The surface in view is one face of a small, mostly helical protein: two helices side by side, then the chain's C-terminal tail. It is mixed ground, with acidic and basic side chains around a few greasy or aromatic ones. The target is an ArnR1-like winged helix-turn-helix domain-containing protein from Candidatus Bathyarchaeota archaeon, and the binder is a nanobody. Everything reported here, poses and rankings alike, is computed; nothing has been measured at the bench.

Target sequence: MVPKKMKRRSKLEIYLDILEAVSKTGKLTHIGNMANLSWKDAVKHLEFLKNKGFVETVKTGNGREEYKLTQKGYEALETLQKITDALAPKLTY

Starting binder: QVQLQESGGGLVQAGGSLRLSCAVSGIAVSRANNYWYRQAPGKQRELVAIISPTGRIYYADSAKGRFTISRDNTKNTVYLQMDNLKPEDTAVYYCNAYAERRFYWGQGTQVTVSS

Co-folded model of the target and the binder:
């Protein structure tokens, strides 16, 4: 059995992963799984992002609460991804 | 290689309708966030609408009630139906896709709405 390697992400990396997840799904459990976060940490970071205006909550047709990116949230995701692409090693064909 | 190609732009009278198409190759539209943006002369690029891989949709306030984003997974194409067009909708419209942590852009299609 290979020991599990602990790797700590910066808060900015965590928020990028969360914004990307919310762009794809609104369900808390899916967001947490995609961003590799416990449900507690996912809720904490999502509430922070909501308070900053990057995400919002909406009710679905069945009354469940889901997360969505605001326009500010999509702009932040695009900006962070452009910077990440610019700093990534070149792809070789 | 991923490629996006917009079509369906043109000149239309105010109150009219247009349907823009974004043909995508190299990725499945069902696995991407697909966006429509627009840029009018002298203005910054503006987000219009998004459809997510799971079918979640976002509209900017300027588009709500008049524009409809959709996709056809069998044709691998994303659409923007624009109804009740106004002169202020005049812009170059761009589709893009976000997949596998990368953005892919089309070249744009001109929409001109005359009064």
């Amino acid at each position: 059995m290979v020991p599990k390697k602990m790797k700590r992400r910066s808060k900015l990396e965590i928020y990028l992963d969360i914004l990307e997840a919310v762009s794809k799904t609104g369900k808390l459990t899916h967001i947490g799984n995609m961003a590799n976060l416990s449900w507690k940490d996912a809720v904490k970071h999502l509430e922070f992002l909501k308070n900053k205006g990057f995400v919002e909550t909406v009710k679905t047709g069945n009354g469940r609460e889901e997360y969505k990116l605001t326009q500010k949230g999509y702009e932040a995701l695009e900006t962070l991804q452009k910077i990440t692409d610019a700093l990534a090693p070149k792809l070789t064909y | 290689q991923v490629q996006l190609q917009e079509s369906g732009g043109g000149l239309v009278q105010a109150g009219g309708s247009l349907r823009l198409s974004c043909a995508v190759s190299g990725i499945a539209v069902s696995r991407a966030n697909n966006y429509w943006y627009r840029q009018a002369p002298g203005k910054q690029r503006e987000l219009v609408a998004i459809i997510s891989p799971t079918g979640r949709i976002y509209y900017a306030d300027s588009a709500k009630g008049r524009f409809t984003i959709s996709r056809d997974n069998t044709k691998n194409t994303v659409y923007l139906q624009m109804d009740n067009l106004k002169p202020e909708d005049t812009a170059v419209y761009y589709c893009n896709a976000y997949a596998e942590r990368r953005f892919y852009w089309g070249q744009g299609t001109q929409v001109t709405v005359s009064s």

Both chains are numbered sequentially from their first residue. On the target, the first helix offers L16, D17, E20, S23 and K24. The second offers Q71, Y74, E75, L77, E78, Q81, K82 and D85, and the tail adds A88, P89, K90 and L91. The binder reaches out with three loops, CDR1, CDR2 and CDR3. For the starting binder, the model settles on no trustworthy placement, so its contacts can't be listed. It is the first parent.

### Round 1: F103P

F103 sits in CDR3, the binder's longest-reaching loop. The mutation swaps a flat aromatic ring for proline, which is smaller and stiffens the backbone. What F103 touches in the parent is unknown.

The mutant scores below the parent, which stays. Its own placement is just as uncertain, so no contact explains the drop. Proline's rigidity is a possible cause, as an inference only.

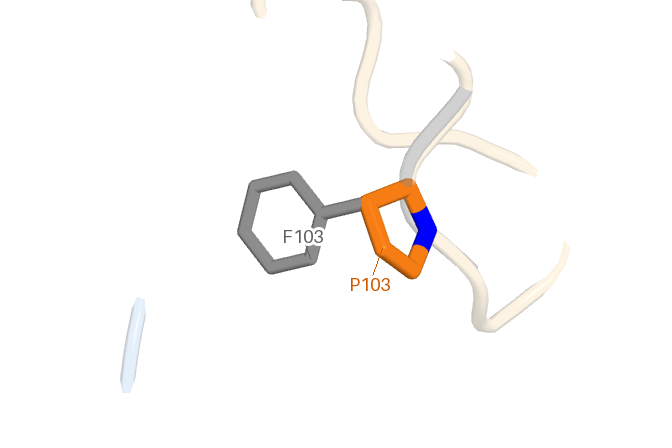
F103P, with the old side chain in gray and the new one in orange; no residue of the target, which would be blue, is close enough to be drawn. Each close-up shows one of several predicted models, with close polar atoms joined by dashes; the text goes by what most predictions agree on, which may be fewer bonds.

### Round 2: I57T and R101K

Two mutations come together. I57T, in CDR2, trades a greasy side chain for a small polar one. R101K, in CDR3, keeps the positive charge but changes the group that carries it. Neither old residue has a contact that can be read.

The pair scores below the parent and is dropped. The new pose is no clearer than the old, and nothing here separates one mutation's effect from the other's.

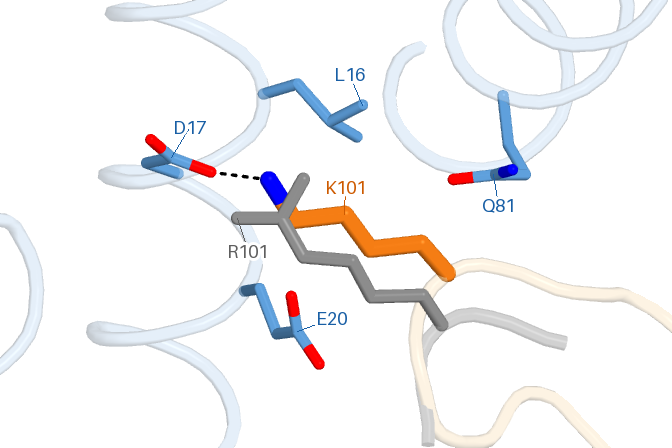
R101K in CDR3, with target residues L16, D17, E20 and Q81.

### Round 3: Y98S

Y98, also in CDR3, is a large aromatic residue with a hydroxyl. Serine keeps a hydroxyl and loses the ring. The parent's contacts at this position remain unreadable.

The result is a tie: the mutant scores level with the parent, which is kept. S98 is modelled against the target's Q81, touching it and hydrogen bonding to it. A small polar residue plausibly suits a polar glutamine, though that brings no predicted gain.

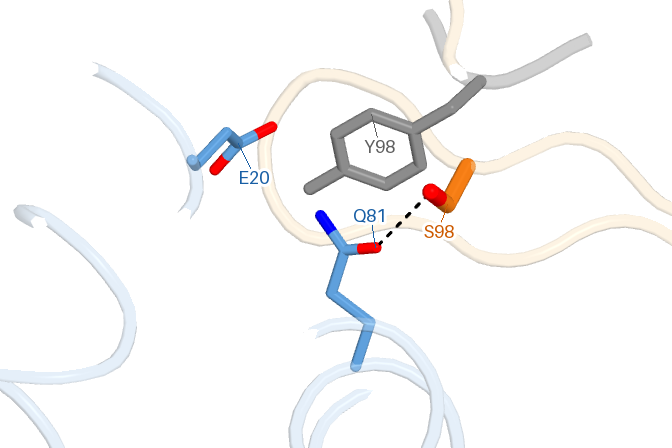
Y98S in CDR3, with target residues E20 and Q81.

### Round 4: Y98F

The same position gets the opposite test. Phenylalanine keeps the ring of Y98 and removes the hydroxyl. As before, the old contacts can't be read.

This one scores below the parent, and Y98 stays. No reliable pose emerges. Set beside the serine result, it hints that a polar group matters at this position, but that is an inference without contacts behind it.

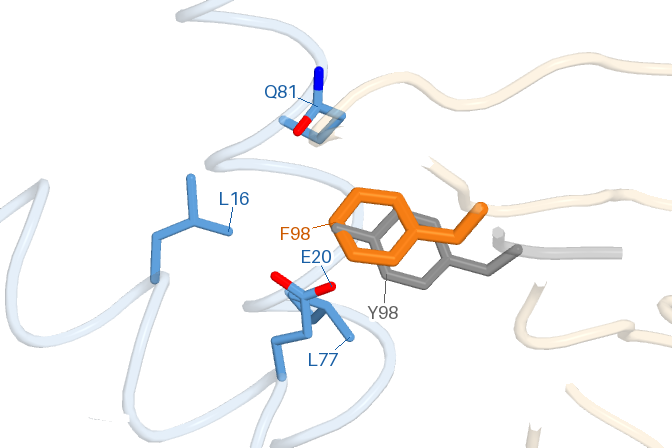
Y98F in CDR3, with target residues L16, E20, L77 and Q81.

### Round 5: R31E

R31 lies in CDR1. The mutation reverses its charge, from positive arginine to negative glutamate. The parent's pose gives no contact for R31.

The mutant scores above the parent and becomes the new parent, so E31 is carried forward. Yet E31 has no lasting contact with the target either. The contacts don't explain the gain.

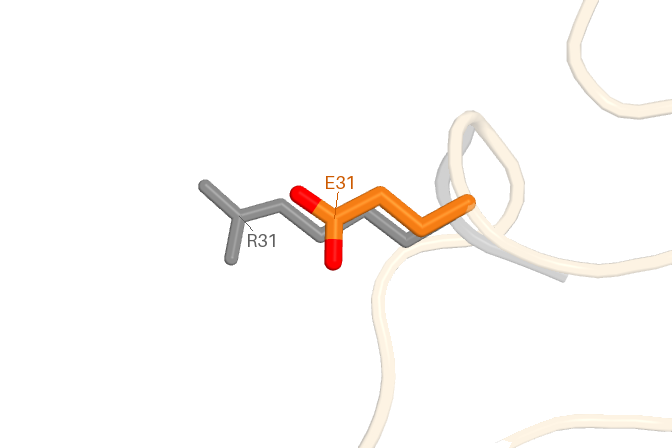
R31E in CDR1; no target residue is close enough to be drawn.

### Round 6: S52A and I57T

Both mutations are in CDR2. In the parent, S52 only grazes the target's S23 and K24, and I57 has a similarly light touch on K68. Alanine removes a hydroxyl at 52; threonine brings one in at 57.

The double mutant scores far above the parent and replaces it. The binder shifts on the target. A52 now sits against S23 and Y74, while T57 lightly meets Y74. Y35 trades its packing on Y74 for packing on E78 and a hydrogen bond to Q81, and L47 also reaches E78. The shift costs R45's salt bridge with E78 and a hydrogen bond from R56 to the backbone of V22. A small, nonpolar A52 may fit more closely beside Y74's ring, but the two mutations share the credit.

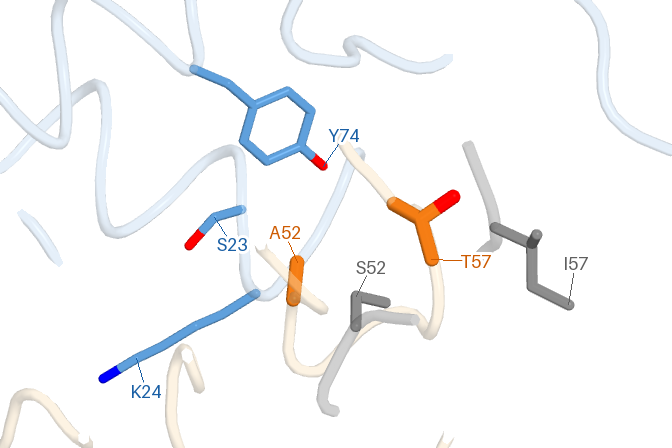
S52A and I57T in CDR2, with target residues S23, K24 and Y74.

### Round 7: F103Y

With the parent's pose now readable, F103 is seen packing on the target's Q81, K82 and D85. Tyrosine has the same ring plus a hydroxyl, so the mutation looks mild.

It scores far below the parent, which stays. The model no longer finds a dependable placement. The extra size and polarity may not be tolerated here, but with no new contacts to inspect, that is only a guess.

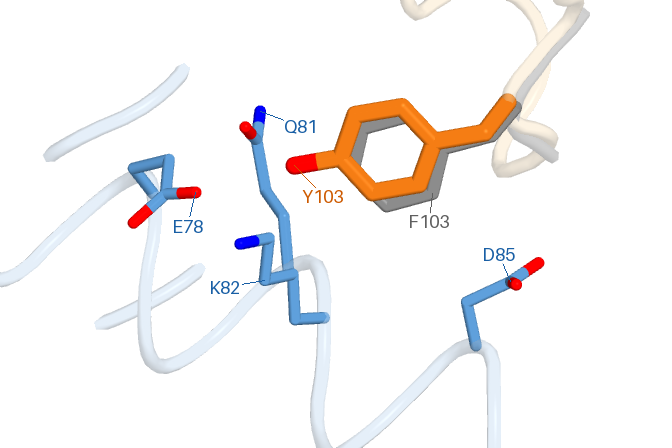
F103Y in CDR3, with target residues E78, Q81, K82 and D85.

### Round 8: N33Q, T57D and Y59E

Three mutations arrive at once. N33, in CDR1, hydrogen bonds to the target's S23, and glutamine lengthens it. In CDR2, T57 grazes Y74 and Y59 grazes Q71; both become acidic.

The triple mutant scores below the parent and is rejected. Q33 keeps the bond to S23, and D57 still brushes Y74, but E59 loses its steady contact. L47 comes away from E78, and A52 moves from Y74 to K24. New hydrogen bonds from T54 and R56 to the backbones of K24 and V22 do not make up for this. Added negative charge near the acidic E75 and E78 may hurt, though the three effects can't be separated.

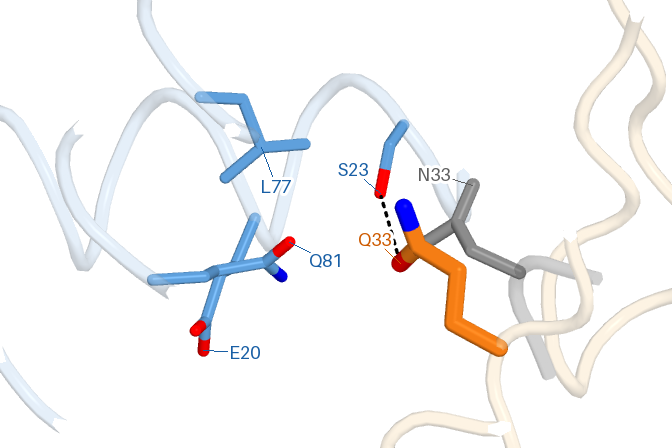
N33Q in CDR1, with target residues E20, S23, L77 and Q81.

### Round 9: Y35W and F103V

Y35, in CDR1, packs on the target's E78 and hydrogen bonds to Q81. F103 packs on Q81, K82 and D85. Tryptophan enlarges the first; valine shrinks the second and removes its ring.

Together they score far below the parent, which is kept. The confident pose is gone. Tryptophan lacks tyrosine's hydroxyl, so the bond to Q81 may be part of the loss, but the blame is shared.

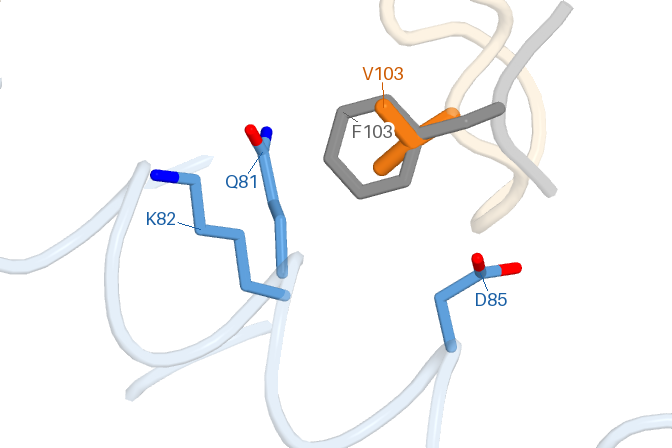
F103V in CDR3, with target residues Q81, K82 and D85.

### Round 10: T54N

T54 is near the tip of CDR2. Its backbone hydrogen bonds to the backbone of the target's S23, and it packs on K24. Asparagine is another compact polar residue, with an amide in place of the hydroxyl.

The score is level with the parent's, so T54 stays. N54 keeps the backbone pairing, and its side chain adds hydrogen bonds to the backbones of V22 and S23. Elsewhere, Y98 stops packing on E20. Perhaps the gain and the loss cancel out.

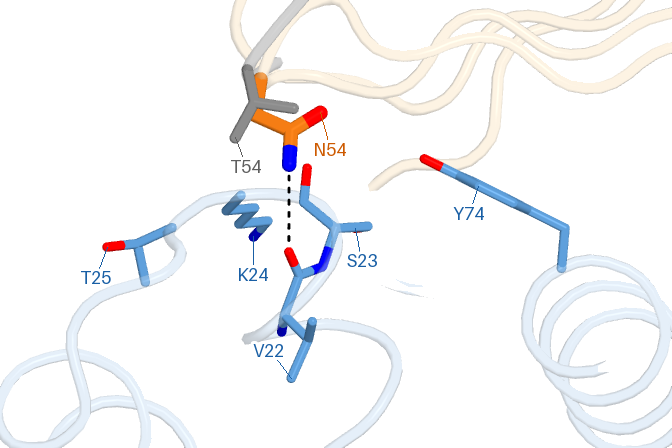
T54N in CDR2, with target residues V22, S23, K24, T25 and Y74.

### Round 11: Y98Q

In this parent, Y98 packs on the target's E20 and Q81. Glutamine is polar and fairly long, but it has no ring.

The mutant scores far below the parent, and Y98 remains. No reliable pose survives. Losing the ring's broad surface is a plausible cause. Serine's earlier tie at this position came in a different parent, before the pose was clear, so the comparison is loose.

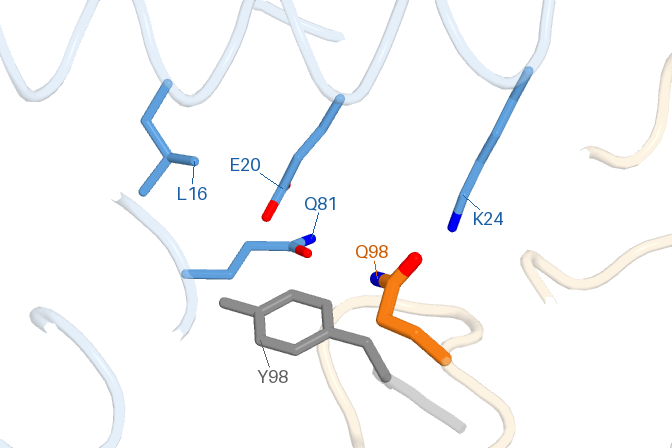
Y98Q in CDR3, with target residues L16, E20, K24 and Q81.

### Round 12: T54S, R56E and R101K

T54 pairs with S23 through its backbone and packs on K24. R56, in CDR2, packs on the target's K68 although both are positively charged. R101 makes salt bridges with E13 and D17. The mutations trim T54 to serine, reverse the charge at 56 and turn R101 into lysine.

The combination scores above the parent and takes its place. S54 keeps the old contacts, and its side chain adds a hydrogen bond to the backbone of S23. E56 forms a salt bridge with K68 and a hydrogen bond to Y74, and K101 now pairs with D17 and E20. Replacing a like-charge meeting with an opposite-charge one is a sensible reason, but all three changes came together.

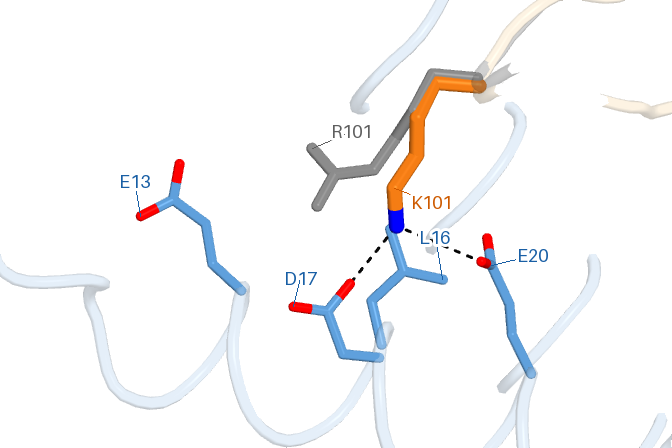
R101K in CDR3, with target residues E13, L16, D17 and E20.

### Round 13: E56G

E56 now packs on K68 and Y74, with a salt bridge to the first and a hydrogen bond to the second. Glycine has no side chain, so the mutation gives all of that up.

Even so, it scores above the parent, and G56 is carried forward. Only a light touch on Y74 remains, while the backbone of neighboring T57 gains a hydrogen bond to Q71. Glycine's flexibility may let the loop settle better, an inference that suggests the salt bridge was worth little in the model.

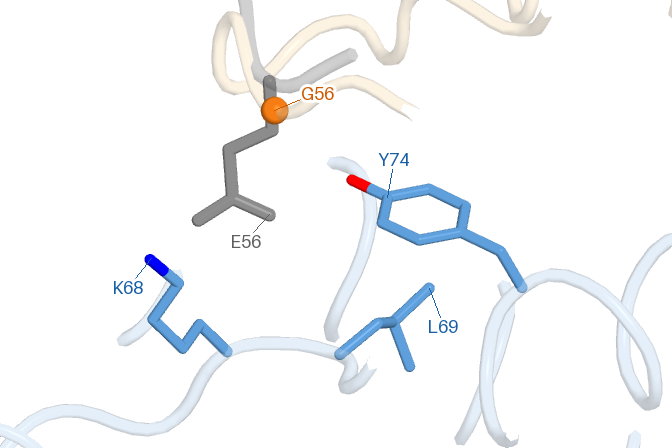
E56G in CDR2, with target residues K68, L69 and Y74.

### Round 14: S54N

Asparagine returns to position 54, this time replacing serine. S54 has its backbone pairing with S23, a side-chain hydrogen bond to the S23 backbone, and packing on K24.

Again the score matches the parent's, and S54 stays. N54 repeats its earlier pattern, with side-chain bonds to the backbones of V22 and S23 and packing on S23 and K24. Small polar side chains seem nearly interchangeable here.

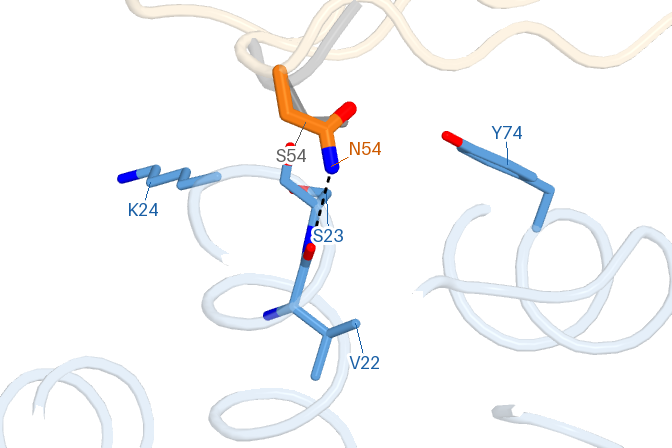
S54N in CDR2, with target residues V22, S23, K24 and Y74.

### Round 15: Y35L, P53S and Y98H

Three contact residues change. Y35 packs on E78 and hydrogen bonds to Q81. P53, in CDR2, packs on K24. Y98 hydrogen bonds to E20 and packs on E20 and Q81. They become leucine, serine and histidine.

The score falls far below the parent's, and none of the three is kept. The binder loses its dependable placement. Both tyrosine hydroxyls are gone, which may matter, but the triple change hides each residue's share.

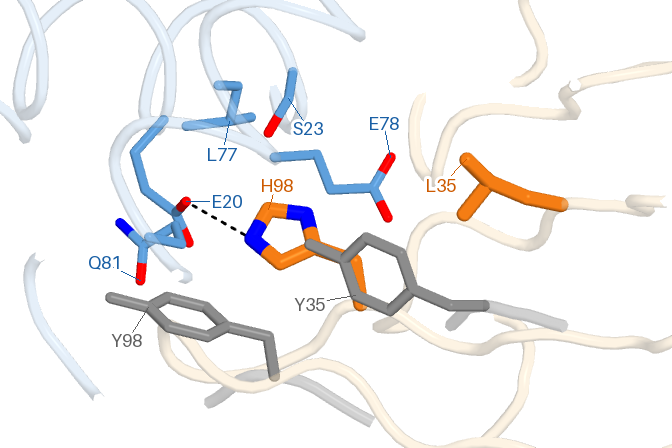
Y98H and Y35L, with target residues E20, S23, L77, E78 and Q81.

### Round 16: G56A

G56 just brushes the target's Y74. Alanine adds a single methyl group, the smallest side-chain step available.

The mutant scores below the parent, so G56 stays. A56 has the same light touch on Y74, and the contacts don't explain the drop. Reduced backbone flexibility is a reasonable suspect.

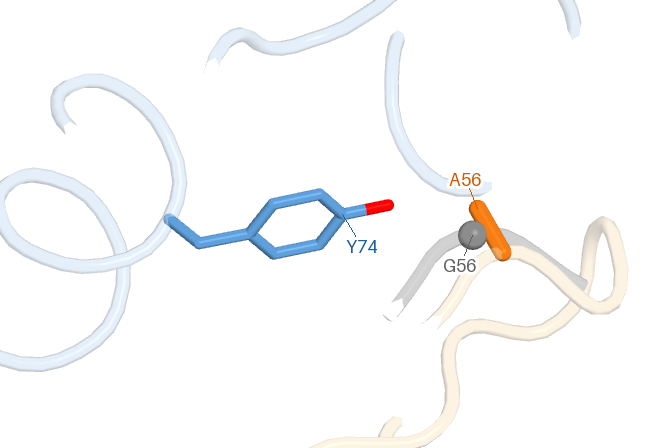
G56A in CDR2, with target residue Y74.

### Round 17: G56S and T57F

Position 56 changes again, now with its neighbor. G56 still only brushes Y74, and the backbone of T57 hydrogen bonds to Q71. Serine adds a hydroxyl at 56; phenylalanine puts a bulky ring at 57.

The pair scores below the parent and is set aside. S56 does gain a hydrogen bond to Y74, but F57 loses the backbone bond to Q71 and only skims Q71 and Y74. The ring may be too bulky for this spot, though S56 could also contribute.

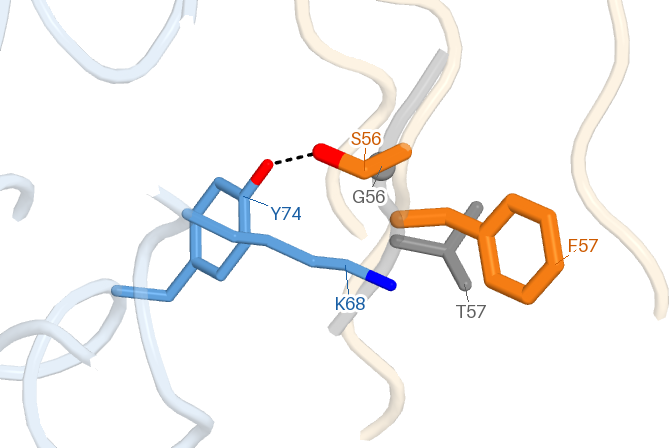
T57F and G56S in CDR2, with target residues K68 and Y74.

### Round 18: N33T, A99K and F103G

N33 hydrogen bonds to the target's S23. A99, in CDR3, has no lasting contact. F103 packs on Q81, K82 and D85. The mutations put threonine at 33, a positive charge at 99 and bare glycine at 103.

The triple mutant scores above the parent and replaces it. T33 only grazes S23, L77 and Q81, and K99 still has no steady partner. G103's backbone hydrogen bonds to D85. Y35 and Y37 now pack on K82, and N96 hydrogen bonds to it, while T57's backbone bond to Q71 is lost. Removing the bulky ring may open K82 to these neighbors, but the gain belongs to the set.

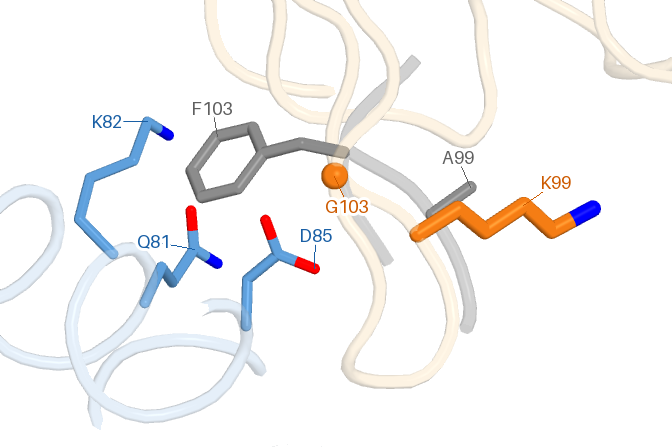
F103G and A99K in CDR3, with target residues Q81, K82 and D85.

### The final parent

This last parent is the best design overall. It scores far above the starting binder, and its modelled interface is confident. It carries R31E, N33T, S52A, T54S, R56G, I57T, A99K, R101K and F103G.

Final binder: QVQLQESGGGLVQAGGSLRLSCAVSGIAVSEATNYWYRQAPGKQRELVAIIAPSGGTYYADSAKGRFTISRDNTKNTVYLQMDNLKPEDTAVYYCNAYKEKRGYWGQGTQVTVSS

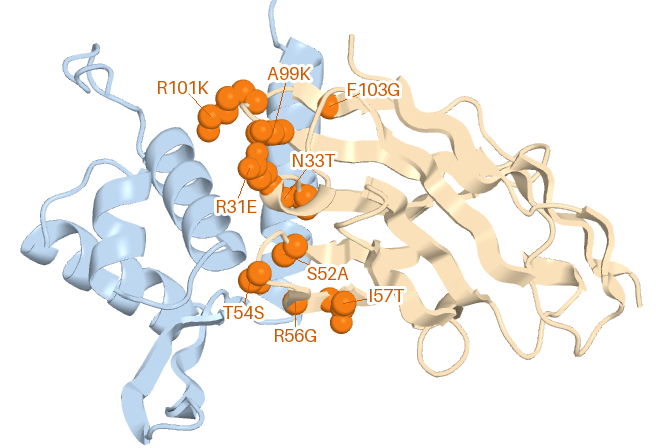
The whole final complex, with the target in pale blue, the binder in pale orange, and the side chains that differ from the start as orange spheres.

### What this target wants

The predictions favor a binder that meets the second helix with tyrosines. Y35 works along E78, Q81 and K82, Y37 joins it at E78 and K82, and Y58 covers Q71, Y74 and E75. Tryptophan and leucine at 35 both failed, though always alongside other mutations. At 98, tyrosine spans E20 and Q81 and is the safest choice: phenylalanine and glutamine each scored lower alone, histidine failed in company, and serine only tied, in the earliest parent.

Around S23 and K24, CDR2 should stay compact. Position 54 accepts threonine, serine or asparagine, P53 rests on K24, and alanine at 52 fits beside Y74, although its gain came with I57T. Glycine is favored at 56, where alanine alone scored lower, as did serine paired with T57F.

The acidic patch of D17 and E20 calls for a positive charge at 101. Lysine supplies it, but its one loss and one win both came in combinations. Nearby, R102 reaches the tail at A88, P89 and L91, and was never varied.

Position 103 needs the most care. Proline and tyrosine each scored lower alone, valine failed beside Y35W, and glycine succeeded only as part of a set. The predictions also warn against acidic residues at 57 and 59 together, and against judging a mutation by its contacts alone: E56 had a salt bridge, and glycine still scored above it.